Designing a minibinder for a winged helix-turn-helix protein

The target is a winged helix-turn-helix domain-containing protein from a Rhodospirillaceae bacterium. Its site consists of exposed strands and a neighboring helix.

Target sequence: MKTSDTSTNRYKENPSQTTQILWYLKEGNTLNPLQALDMFGCFRLGARIWDIRDMGINVKTTLITTSTGKVVAEYQLQKSYIQTKMDFNN

Starting binder, 90 residues: PSERIRRYIEAGMLKVEKDEEGNYILEFVDENPELTLRIIVPSAEKAAEVFEQAAEVVREEIPYYAPKHHKALRAIELLFKEAAEVLAQQ

A model of the two together, with the target as the first chain:
């Protein structure tokens, strides 16, 4: 009789970086390359953004200046992709 | 600015706004919503440096957009380079 803690289910626990990033963006968050490296171990955020765009999802890019004076790309989904997920079907 | 950039402004594809913090927000809008690119310029004193770095970021971003947007993005890159030169030299 199993009560809990078996060697669990790690066989398919690694969603792709693209999937992880897409879910984060779908919550209405923004993401820049420094955050992507820190949060997802992603060294090539632009390539993941290409993958998301290839799915037909529009991604807005804003060039922002960090506190250290560096200009970086910041990514965000258009609001329609954040809100159309469930409520507007039919 | 270049003739390509002037055409973007005249066609209503470039909007300039000022946010509540006094930053200038330049938004490049294509008829196709897939190309949405903004830049936030935090101060006039650093604008030349911001535009110079922004041009390099745009150049790096081009591969992450569909080829149909590459001509417009190269025009934006050139606009940022020209703006940086004008602001640096008068």

Every structure and outcome here is computed, and none rests on a binding measurement.

Initially, the binder's third strand pairs with the backbone of target T61 and L63, while its second helix runs past target V71, Y75 and A47. Each design makes swaps in the best binder so far, called the parent sequence.

1. Q: Hypothetically, would L37→V/A54→N/P63→G/Y64→F make binding worse or better?
A: Far worse, by prediction. In the parent sequence, L37 rests on target T61 and L63, and Y64 on target G46 and A47. The variant finds no reliable placement. A shorter strand side chain or a helix loosened by glycine could contribute, but no swap can be singled out.

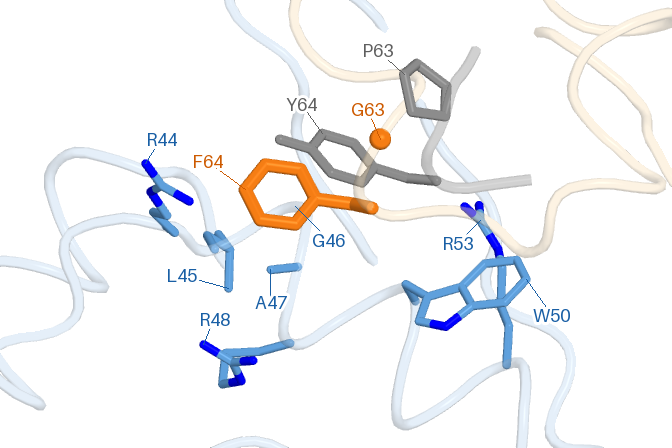
Y64→F/P63→G, overlaid on the parent pose near target G46, A47 and W50, with old side chains gray, new ones orange and target residues blue. The close-ups each come from a single predicted structure, whose polar contacts are dashed; the text goes by what most predictions agree on, which may be fewer bonds.

2. Q: Is L37→K likely to strengthen binding?
A: No, it is predicted to weaken it greatly. Binder L37 covers target T61 and L63, whereas lysine yields no convincing complex. Burying a charge against this largely nonpolar patch is probably costly.

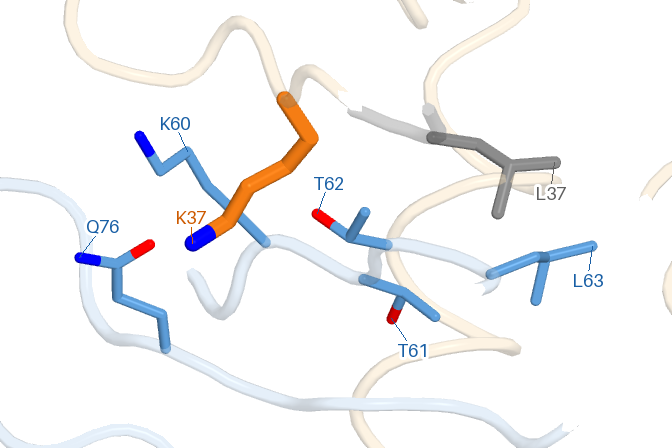
L37→K, overlaid on the parent pose beside target T61 and L63.

3. Q: Does L37→I/E61→L/Y64→H/F80→W make the binder bind better?
A: No, predicted binding is much worse, and the binder's position becomes uncertain. Leucine cannot reproduce the hydrogen bond from binder E61 to target Y75. The other swaps reshape side chains near target L63 and A47, so the cause may be shared.

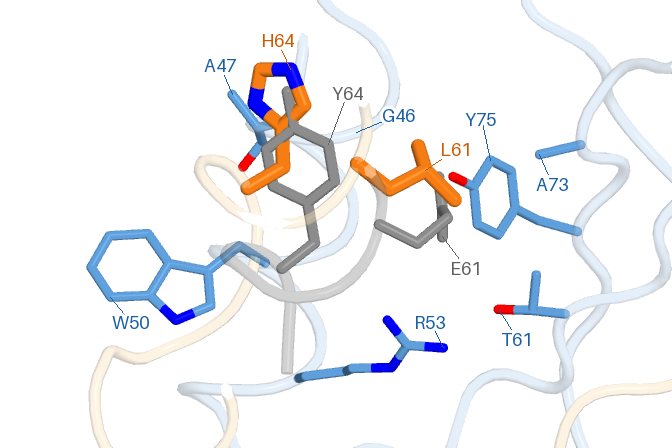
Y64→H/E61→L with target G46, A47 and Y75.

4. Q: What does I39→F/A54→Y do to binding?
A: It sharply weakens predicted binding. Binder F39 still touches target L63. Where alanine hardly reaches, binder Y54 presses on target L63 and V71 and hydrogen-bonds to T65. Yet binder T36 loses its backbone bond to target T61, and binder L37 leaves target L63. The added bulk may pry the paired strands apart.

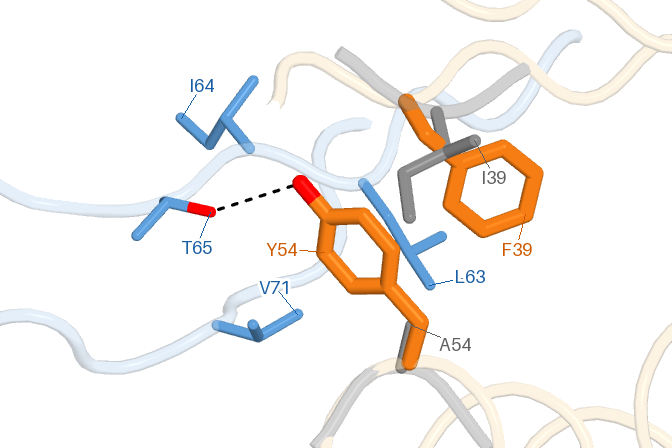
A54→Y/I39→F with target L63, T65 and V71.

5. Q: L37→N: good idea or bad idea for binding?
A: Bad idea; expected binding drops steeply. Without leucine against target T61 and L63, no dependable arrangement emerges. Asparagine is neutral, so lost hydrophobic packing could explain both this result and that of lysine.

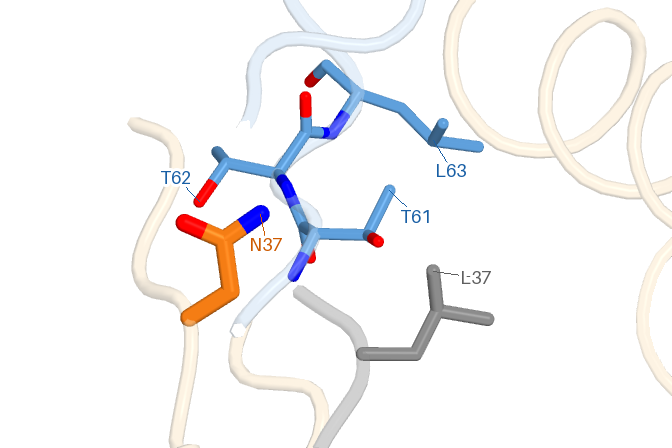
L37→N, overlaid on the parent pose beside target T61, T62 and L63.

6. Q: Would L37→I/Y64→D make this binder worse or better?
A: Much worse, as modelled. Binder I37 keeps target L63 but loses T61. Binder D64 trades tyrosine's contacts with target G46, A47 and R53 for a salt bridge to R44. New contacts form with target W50, but binder T36 and Y65 lose hydrogen bonds to target T61 and R53, respectively. The gains apparently cannot repay those losses.

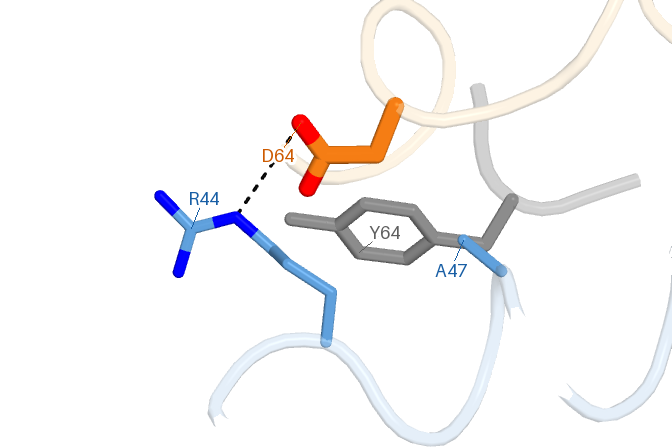
Y64→D near target R44 and A47, with the old binder overlaid on the new pose.

7. Q: Is Q53→Y/Y65→I likely to strengthen binding?
A: No, a large loss is predicted, with no settled binding geometry. Binder Q53 hydrogen-bonds to the backbone of target G69 and V71, and binder Y65 to target R53 and T61. Replacing both plausibly loosens the two ends of the interface.

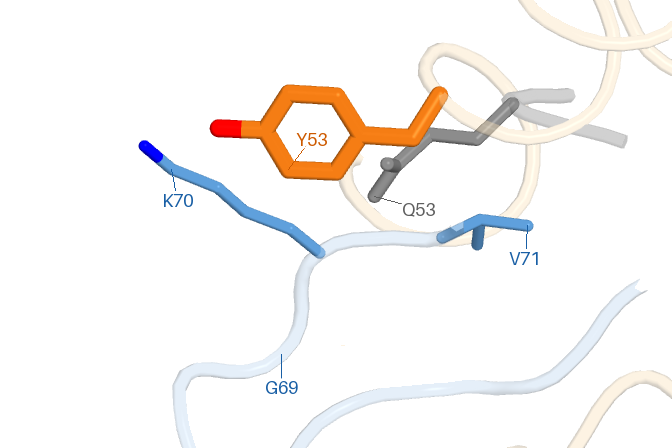
Q53→Y with target G69, K70 and V71.

8. Q: Does I39→Q/A83→V improve binding?
A: Yes, predicted binding goes up, and this becomes the parent sequence. Where isoleucine leans on target L63, glutamine's amide hydrogen-bonds to that residue's backbone and to target T65. The strand pairing also shifts: binder E34 takes over from R38 in bonding to target T61, and binder L35 replaces L37 against it. Binder position 83 makes no lasting target contact, so glutamine is the likelier cause, though it is not tested alone.

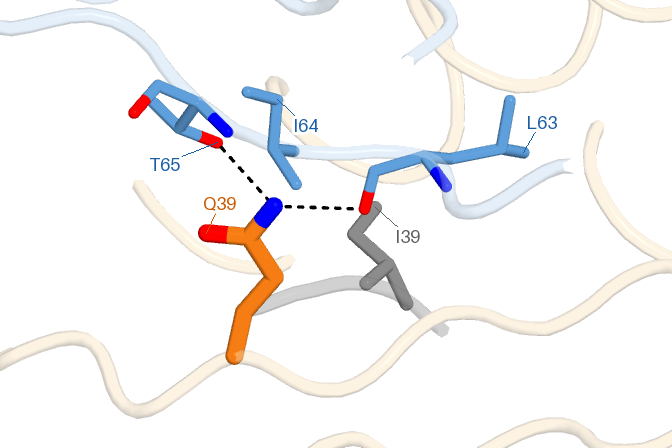
I39→Q near target L63 and T65, with the old binder overlaid on the new pose.

9. Q: What does N32→G do to binding?
A: It strengthens computed binding and is carried forward. Neither residue at this binder loop position holds on to the target, and binder E34 even loses its packing against target K60, so contacts do not explain the gain. Glycine may ease the turn into the pairing strand.

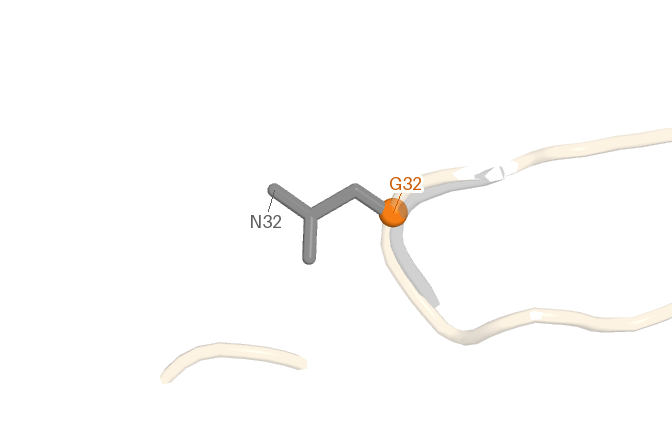
N32→G, with no target residue close enough to draw.

10. Q: E34→M/T36→Y/E49→D/P63→D: good idea or bad?
A: Good idea; predicted affinity rises, and all four join the parent sequence. Binder M34 gives up a hydrogen bond to target Q78 but lies across N58, K60 and Q78. Binder Y36 exchanges a hydrogen bond to target T62 for packing against it, and backbone pairing persists. Broader coverage of the strand may help, although the aspartates, which make little or no target contact, could also matter.

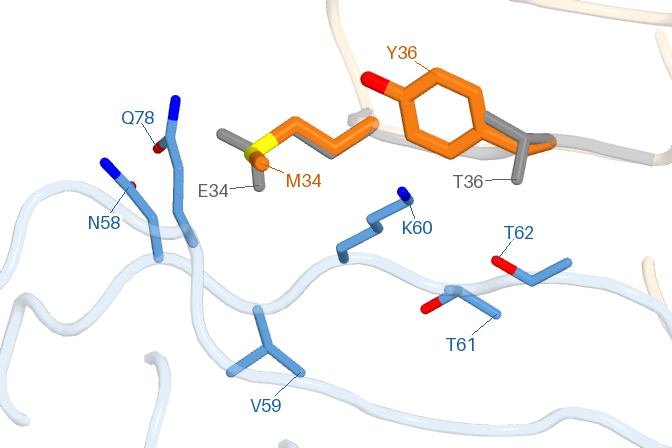
E34→M/T36→Y with target N58, K60, T62 and Q78.

11. Q: Hypothetically, would P33→F/M34→K/L35→Y/Q53→H make binding worse or better?
A: Far worse in the prediction, which offers no trustworthy complex. Lysine puts a positive charge where methionine meets target K60, tyrosine may crowd leucine's place on target T61 and L63, and histidine may miss glutamine's bonds to target G69 and V71. Any could contribute.

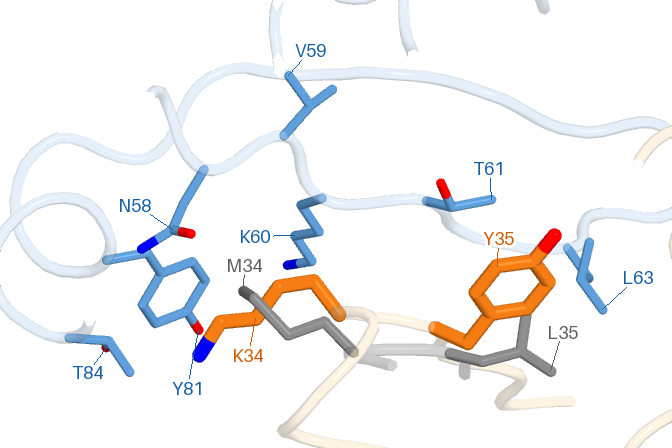
M34→K/L35→Y with target K60, T61 and L63.

12. Q: Is L35→T/Q53→L/Y64→M/Y65→W likely to strengthen binding?
A: No, it is expected to weaken it severely, and no clear placement remains. Threonine offers target T61 and L63 less nonpolar surface than leucine does. The binder also gives up the Q53 amide and Y65 hydroxyl, so lost hydrogen bonds are another plausible cause.

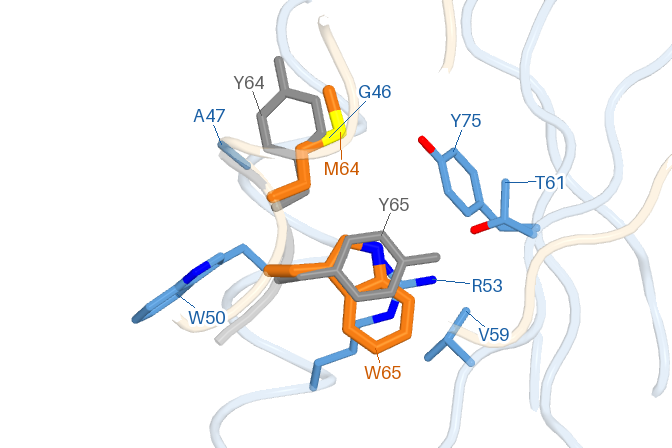
Y64→M/Y65→W with target A47, W50, R53 and T61.

13. Q: Does M34→Q/L37→V/A54→Y/E61→F make the binder bind better?
A: No, modelled binding is far worse. Binder Q34 keeps only its backbone bond, while V37 still meets target L63. Binder Y54 settles on target L63 and V71, and binder F61 abandons the bond to target Y75 to sit against T61, L63 and A73. Meanwhile binder V57 loses target L63 and V72, suggesting that the new rings displace a helix that already fits.

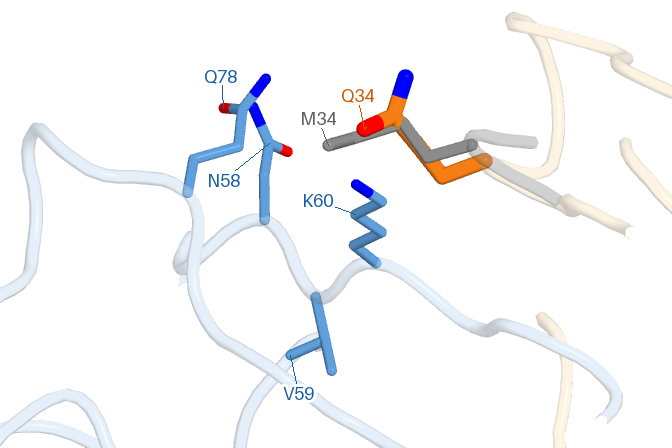
M34→Q with target N58, K60 and Q78.

14. Q: What does M34→E/Y36→S do to binding?
A: Nothing notable; predicted binding holds steady, and the parent sequence stays. Packing on target N58, K60, T62 and Q78 gives way to hydrogen bonds with Q78 and T62, while backbone pairing survives. These binder positions seem able to use either chemistry, which cautions against crediting methionine and tyrosine alone for design 10.

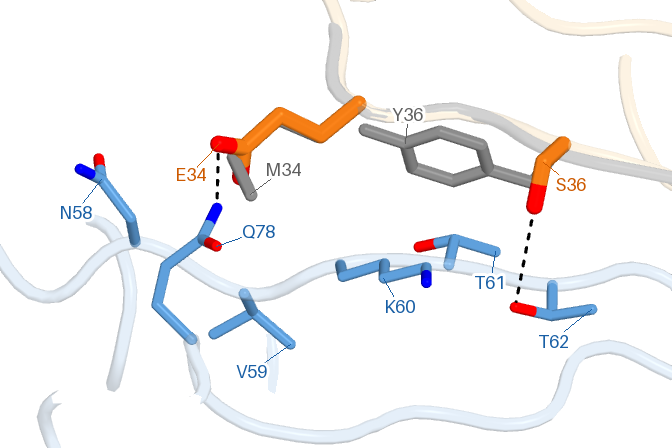
M34→E/Y36→S with target K60, T62 and Q78.

15. Q: Y36→T/L37→I/Q53→Y/A54→D: good idea or bad for binding?
A: Bad idea; computed binding falls a long way, leaving the complex ill-defined. Aspartate brings a charge near nonpolar target L63 and V71, and the glutamine that bonds to target G69 and V71 is gone. Their effects cannot be separated from those of the two strand swaps.

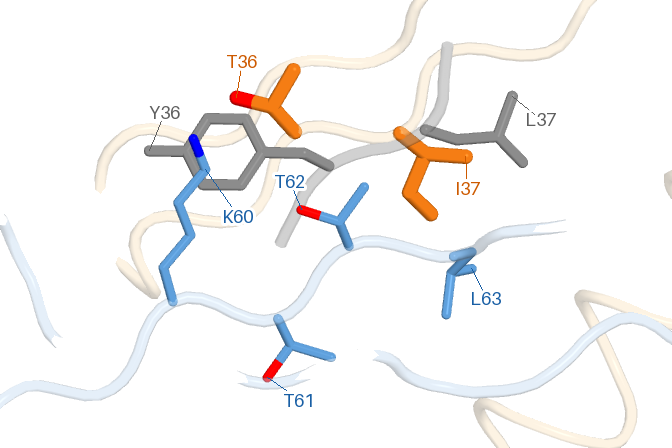
Y36→T/L37→I, overlaid on the parent pose beside target K60, T62 and L63.

16. Q: Would R38→E/F80→R make this binder worse or better?
A: Much worse, by prediction, with no credible docking. Binder R38 and F80 only graze target L63, so direct contacts explain little. Replacing phenylalanine with charged arginine may disturb the binder's own core, and the charge reversal could also matter.

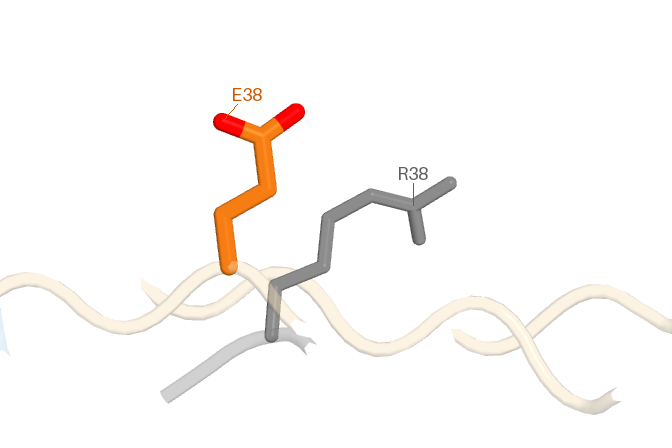
R38→E, with no target residue close enough to draw.

The best binder overall is design 10, carrying N32→G/E34→M/T36→Y/I39→Q/E49→D/P63→D/A83→V. It is predicted to bind far better than the start.

Final sequence: PSERIRRYIEAGMLKVEKDEEGNYILEFVDEGPMLYLRQIVPSAEKAADVFEQAAEVVREEIDYYAPKHHKALRAIELLFKEVAEVLAQQ

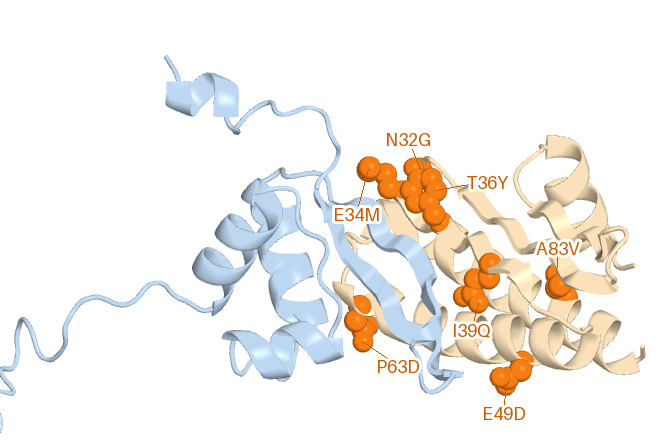
The whole final complex, with the target pale blue, the binder pale orange and side chains that differ from the start as orange spheres.

What does this target want? The predictions favor a binder strand whose positions 34 and 36 pair with the backbone of target T61 and L63. Their side chains can either pack, as methionine and tyrosine, or hydrogen-bond, as glutamate and serine. Leucines at binder 35 and 37 cover target L63, glutamine at binder 39 reaches target T65, and glycine suits binder loop position 32.

Along the second helix and the loop after it, the favored designs keep binder Q53 for the backbone of target G69 and V71, binder V57 for the nonpolar patch around target L63, and binder E61 for target Y75. Binder Y64 and Y65 meet the target helix at G46, A47 and R53, though none of these residues is tested alone.

The predictions argue most directly against lysine or asparagine at binder 37, both tried in the starting design. Combined swaps also suggest keeping binder 54 small and binder 80 a phenylalanine, and avoiding new contacts that come at the cost of strand pairing or the fit of the helix.